# Tuning a minibinder against a ChrR-like cupin protein

The target is a ChrR-like cupin domain-containing protein from Microbulbifer sp. A4B17. Its binding site spans several strands, largely hydrophobic at this surface, and a neighbouring stretch of helices and loops.

Target sequence: MVILFKLKKGLGLHSHYHSGFTTAHTIQGKWIYKEKPENVFIPGSFDLEYPGTMHTVEILSEEPVLMFARIQGGFLFVDDMENGNIEMYQDAFYFYSEAKEYYEKSNREMLSHLHKISIASEKSLT

The starting binder, 90 residues long: SKEDDKKIKSIIKQLISLSDNLQLAQVKGTALVTLYDDNGNKLEEKELTAKEIHKVFVEKAEKLMSLPDAVEKKEEDGYEIYLVNESNLN

Computed backbone of the complex, before any changes:
């Protein structure tokens, strides 16, 4: 899945890992992984995340971080870095459901770029 | 609208391509980049540095965020999401 994140200071991303490879291109702002704060991501920074690497995203800049992420699989959010118990799985289907709810609450039609789960799957429902 | 949907898909495809070119330019110094208008029409091809590609990438990301139907929002969490399954862009 492809996500363009806009993350405000103080919100970041809770402790998680990915089930697949993830790349992140920083467009705006400044952020770190809390587990390795000496490595600071700035505009133009590229990050490759291997599957199973646990980390916590913290936003450092006053301006929102703008990040273009290509995520294979999804997020596995954990309770904390020490226990690592999975509390929530967020993949393309999770974000599709969130999008659908958002557009329904807004009385707007969800565009096809957000809901495209294979048309072939619909035909094979038998 | 269907015109906005087509424009959104085009810009997302361009962002994916620019991301790949930026990675290549960071390793090789430059990459050959195809530039498109907002409707997906080819304008030109240029060898660009990572810094130049990043500038184009920022411009296209800002354009995407300016489209009223491009933004899915988890409002109180303070983040915005543009979700696309890559297989659906072909």

All structures and outcomes here are computed, not measured, so real binding may differ. Each variant is built on and compared with the reference, the best design so far.

## 1. What does I8N+E80D do?

Predicted affinity is lower. In the binder's first helix, I8 rests against the target's H113, whereas the polar asparagine only grazes L111. On the binder's strand, shortening E80 to aspartate loses its contact with target K6. Either loss could matter.

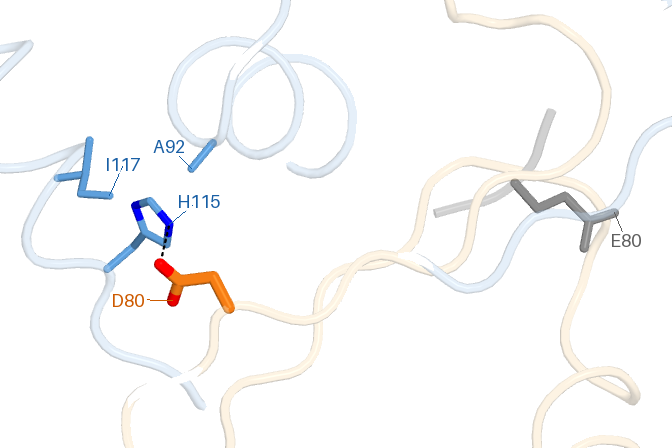
E80D near target A92, H115 and I117, with the old side chain overlaid in gray, the new one in orange and target residues in blue. The close-ups each come from a single predicted structure, whose polar contacts are dashed; the text follows the consensus of the predictions, so the two can differ.

## 2. How does G78N+V84G fare?

Predicted affinity rises, making this the reference. Where the loop glycine hardly reached the target, N78 lies against its L7 and L11 and hydrogen-bonds to the backbone of K8 and G12. G84 keeps valine's backbone bond to target V2, and binder Y79 gains one to target K6. Better strand pairing may explain the gain.

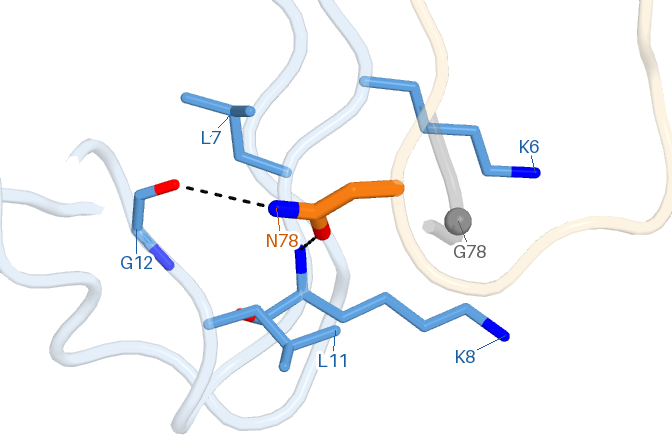
G78N with target K6, L7, K8, L11 and G12.

## 3. What comes of I81Y+L83W?

The variant has lower predicted affinity. Binder I81 and L83 pair backbones with target L4 and V2 and pack against them too. The aromatic replacements lose those bonds and meet target F5 and I3 instead, suggesting that their bulk pushes the strand out of register.

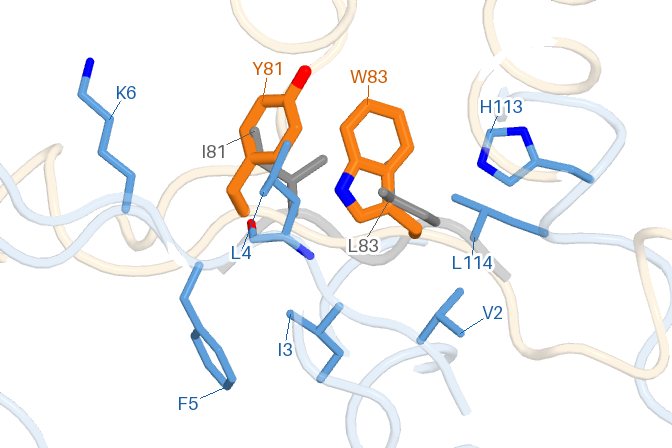
I81Y and L83W with target residues V2 through K6.

## 4. What happens with H54Q+E72I+Y79E?

Predicted affinity drops. In the binder's second helix, Q54 trades histidine's hydrogen bond to target G44 for bonds to the backbone of T26 and I27. Binder I72 and E79 keep their predecessors' contacts. Elsewhere, binder D77 loses its salt bridge to target K8, but no single cause stands out.

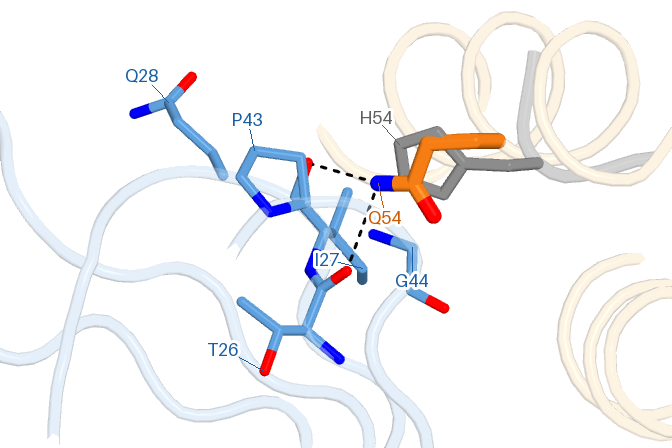
H54Q with target T26, I27, P43 and G44.

## 5. Where does I8L+L22S+Y82V lead?

Predicted affinity is far lower, and the binder can no longer be placed reliably. In the reference, I8 touches target L111, L22 touches target H25, and Y82 nestles among target F95, Y96, A99 and L114. Shrinking the latter two plausibly removes important hydrophobic surface.

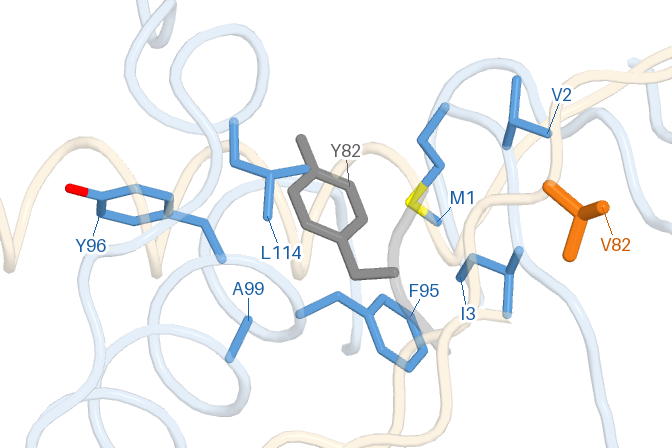
Y82V, overlaid on the reference pose, with target F95, Y96, A99 and L114.

## 6. What is the effect of A61V+N78G+E80Q?

Predicted affinity is much higher, and this variant becomes the reference. In the binder's second helix, A61 barely reaches target I27, while the larger valine packs against both I27 and L4, probably filling a hydrophobic gap. Q80 adds target I3 to glutamate's contacts with F5 and F95. Position 78 returns to glycine and gives up its loop contacts, so asparagine is not essential there. The changes share the credit.

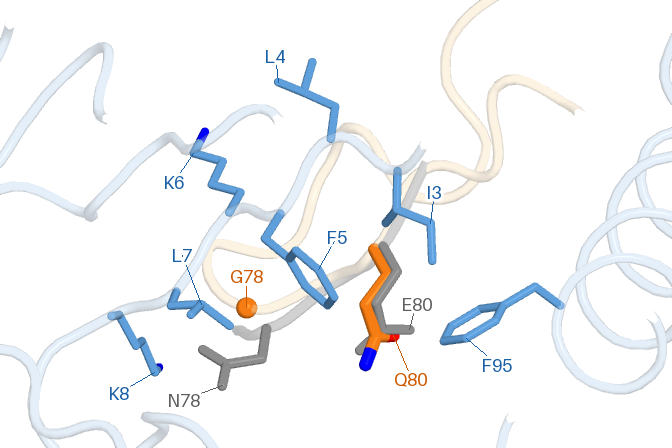
E80Q and N78G with target I3, F5, K6 and F95.

## 7. How does D5N+F57Y+N85H compare?

Predicted affinity falls sharply. Binder D5 hydrogen-bonds to target S112, which asparagine fails to do. In the second helix, F57 sits against target H25, I27 and F68; tyrosine loses H25, and its hydroxyl may suit this greasy patch poorly. Position 85 stays peripheral.

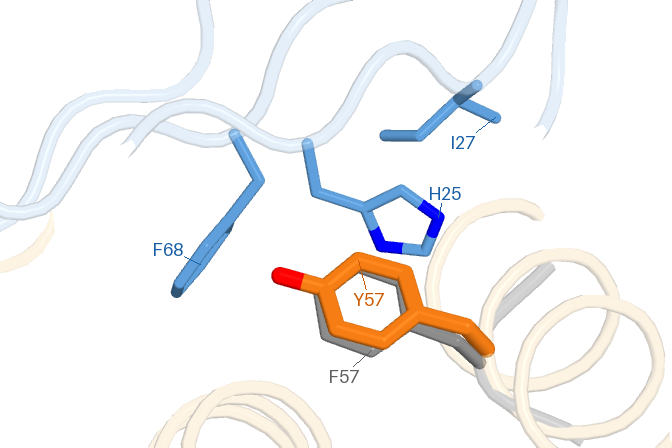
F57Y with target H25, I27 and F68.

## 8. What does I16N+S19A+E86I change?

The result is lower predicted affinity. Target R70 loses a hydrogen bond from binder S19 and a salt bridge from binder E86, as neither new side chain is polar. A19 lies against target H25 and F68 instead. N16 does bond to R70, but gives up isoleucine's contact with target V2.

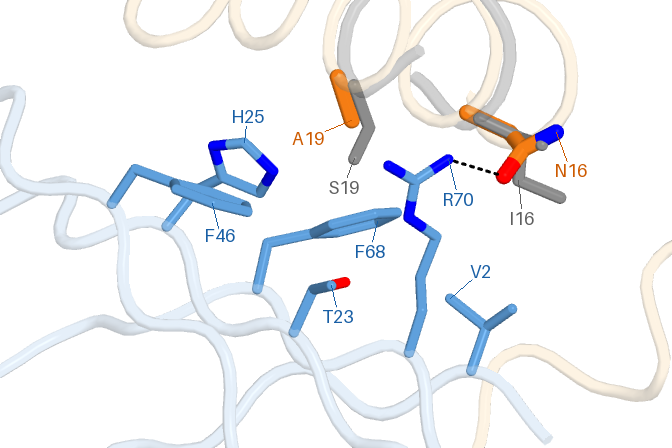
I16N and S19A with target V2, H25, F68 and R70.

## 9. What about P68I+D77E?

Predicted affinity declines with these loop changes. The backbone of binder P68 hydrogen-bonds to target R108, while isoleucine makes no lasting contact. D77 fits against target K8 and P64, but glutamate only brushes K8, perhaps because it is too long.

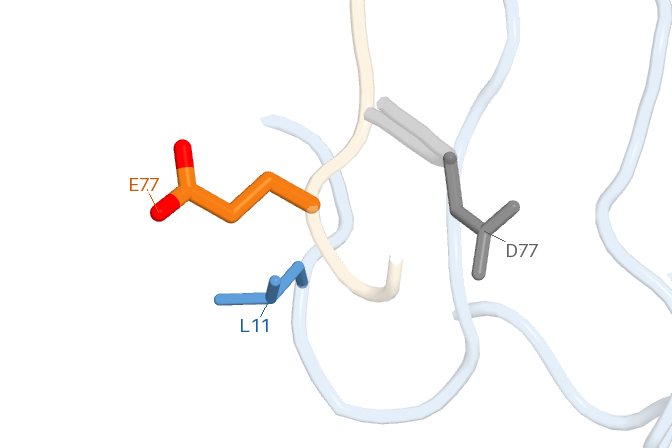
D77E near target L11, with the earlier binder overlaid.

## 10. What follows from Y79D+L89Y?

Predicted affinity is about the same, so the reference stays. D79 retains the backbone bond and packing with target K6, suggesting that the ring is dispensable. Y89 keeps leucine's contact with target H113 and adds a hydrogen bond, while binder L83 loses its own bond to that histidine.

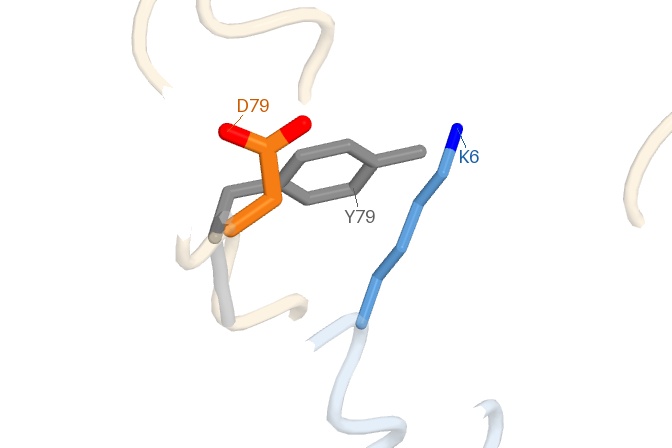
Y79D with target K6.

## 11. How does L22G+F57Y+P68E turn out?

Predicted affinity is far lower. Glycine removes the binder leucine that covers target H25 and F46, and E68 loses proline's backbone bond to target R108. Y57 keeps phenylalanine's partners and adds target F46, so lost ring contacts cannot explain this drop. The gap at position 22 is a plausible contributor.

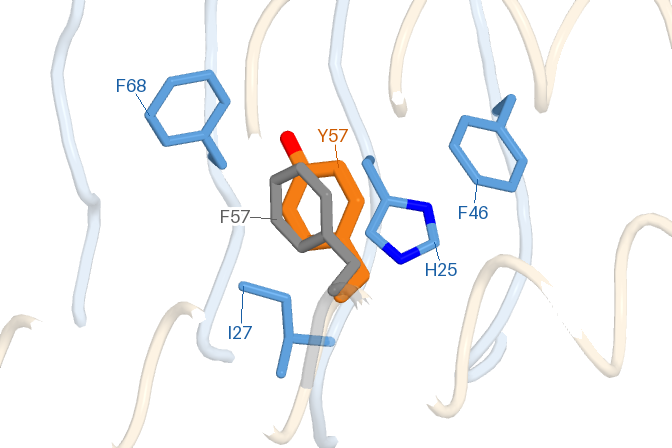
F57Y with target H25, I27, F46 and F68.

## 12. What does I16Q+P68Q do?

Predicted affinity hardly moves, and neither change is kept. Unlike the shorter asparagine, Q16 preserves the contact with target V2 while bonding to R70 through its backbone. Q68 loses the bond to target R108, which suggests that this bond alone does not account for the drops in variants 9 and 11.

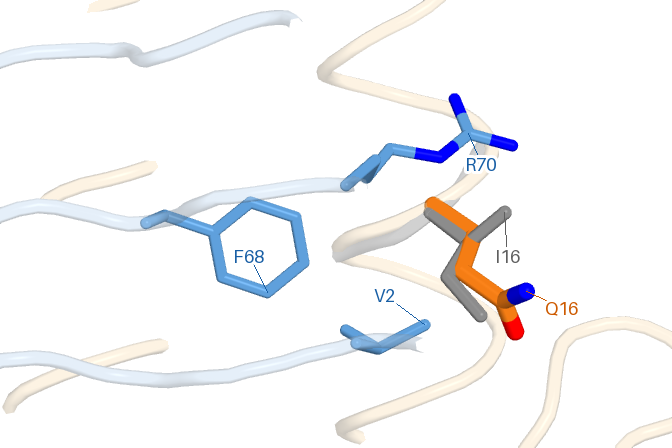
I16Q with target V2, F68 and R70.

## 13. How does S19I+P68Y+I81Q perform?

Predicted affinity goes down. Like alanine before it, I19 exchanges serine's bond to target R70 for packing on H25 and F68. Y68 bonds to target H113 instead of R108. Q81 keeps its backbone pairing with target L4 but loses isoleucine's hydrophobic contact there.

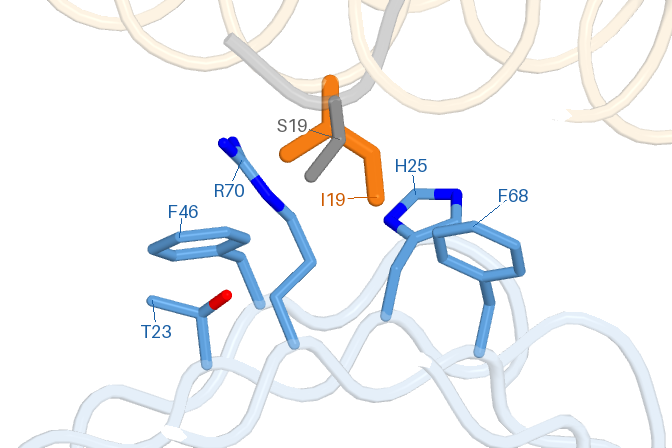
S19I with target H25, F68 and R70.

## 14. What comes of M65F+N88Q?

Predicted affinity is essentially unchanged, and the reference stands. In the second helix, F65 adds target L66 to methionine's contact with L4. Near the binder's end, Q88 settles against target H113 and K116, which asparagine only skims, and bonds to the K116 backbone. Extra contacts need not improve a design.

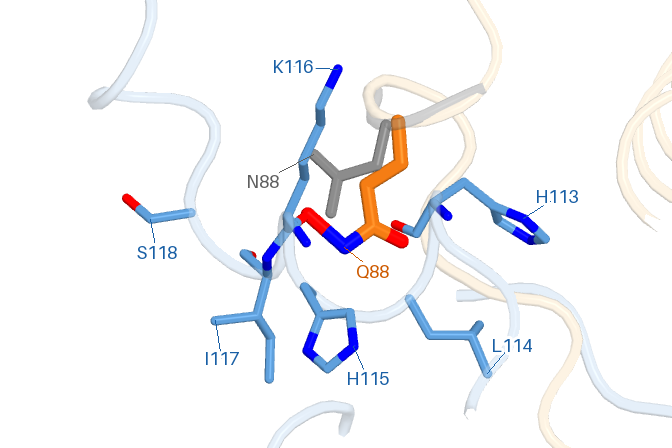
N88Q with target residues H113 through S118.

## 15. What happens with F57Y+E72Q+G84F?

A large fall in predicted affinity follows. Y57 again loses target H25. Binder E72 packs against target A99 and Y102 and makes a backbone bond to Y102; glutamine leaves that tyrosine for L114. F84 keeps its pairing with target V2 and adds packing on V2 and H113. Every variant containing F57Y has fared much worse, though it never appears alone.

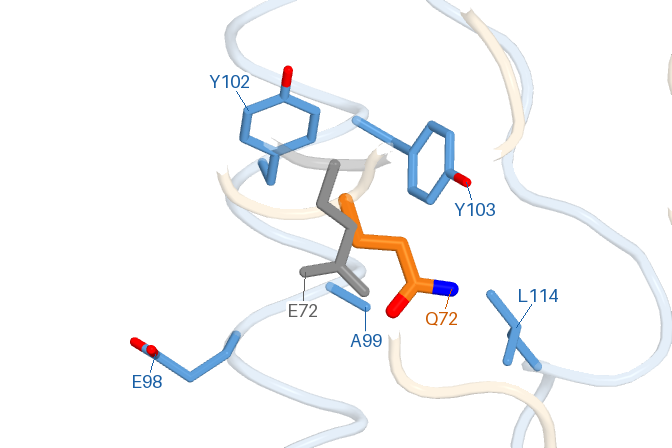
E72Q with target A99, Y102 and L114.

## 16. Where does L15E+Q23V lead?

Predicted affinity is much lower, with no dependable bound arrangement. In the reference's first helix, L15 lies on target F68 and Q23 on target F46. A charge against the F68 ring is probably costly, though the shorter valine may contribute too.

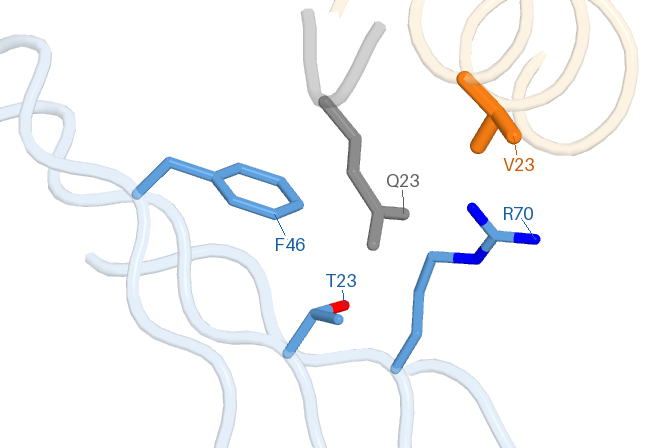
Q23V, overlaid on the reference pose, with target T23, F46 and R70.

## 17. What is the effect of I16L+L83F?

Predicted affinity is lower. L16 reaches target F68 and R70 as well as V2, and F83 adds target L4 while keeping leucine's contacts. Elsewhere, binder E72 loses its bond to target Y102, and binder Y82 leaves target A99. Crowding is possible, but the contacts do not clearly explain the result.

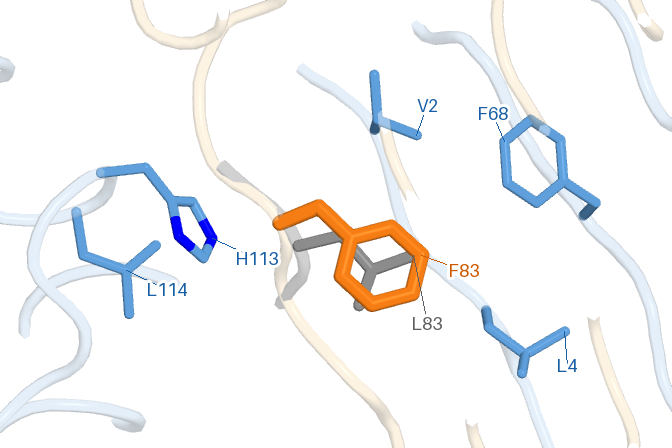
L83F with target V2, L4, F68 and H113.

## What this target wants

The best design is variant 6, which differs from the start by A61V+E80Q+V84G. It has much higher predicted affinity and a confidently modelled interface.

Final sequence: SKEDDKKIKSIIKQLISLSDNLQLAQVKGTALVTLYDDNGNKLEEKELTAKEIHKVFVEKVEKLMSLPDAVEKKEEDGYQIYLGNESNLN

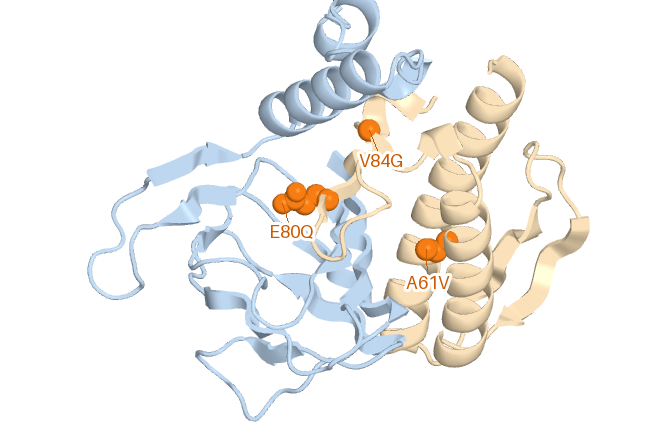
The final complex, with the target in pale blue, the binder in pale orange and side chains that differ from the start as orange spheres.

Since changes always come in groups, preferences at single positions are inferences. The predictions favor a binder strand, residues 79 to 84, that pairs with target V2, L4 and K6. It carries aliphatic side chains at 81 and 83, glutamine at 80, glycine at 84, and a large aromatic at 82 facing target F95, Y96, A99 and L114.

On the helices, they favor hydrophobic L15, L22, F57 and V61 covering target L4, H25, I27, F46 and F68. Around that core, binder S19, D20 and E86 give target R70 polar partners, and binder D5 bonds to target S112. Binder positions 16, 65, 68, 79, 88 and 89 tolerate some substitutions.

The predictions argue against aromatics at binder positions 81 and 83, a charge at 15, small residues at 22 or 82, a nonpolar side chain at 19, and tyrosine at 57.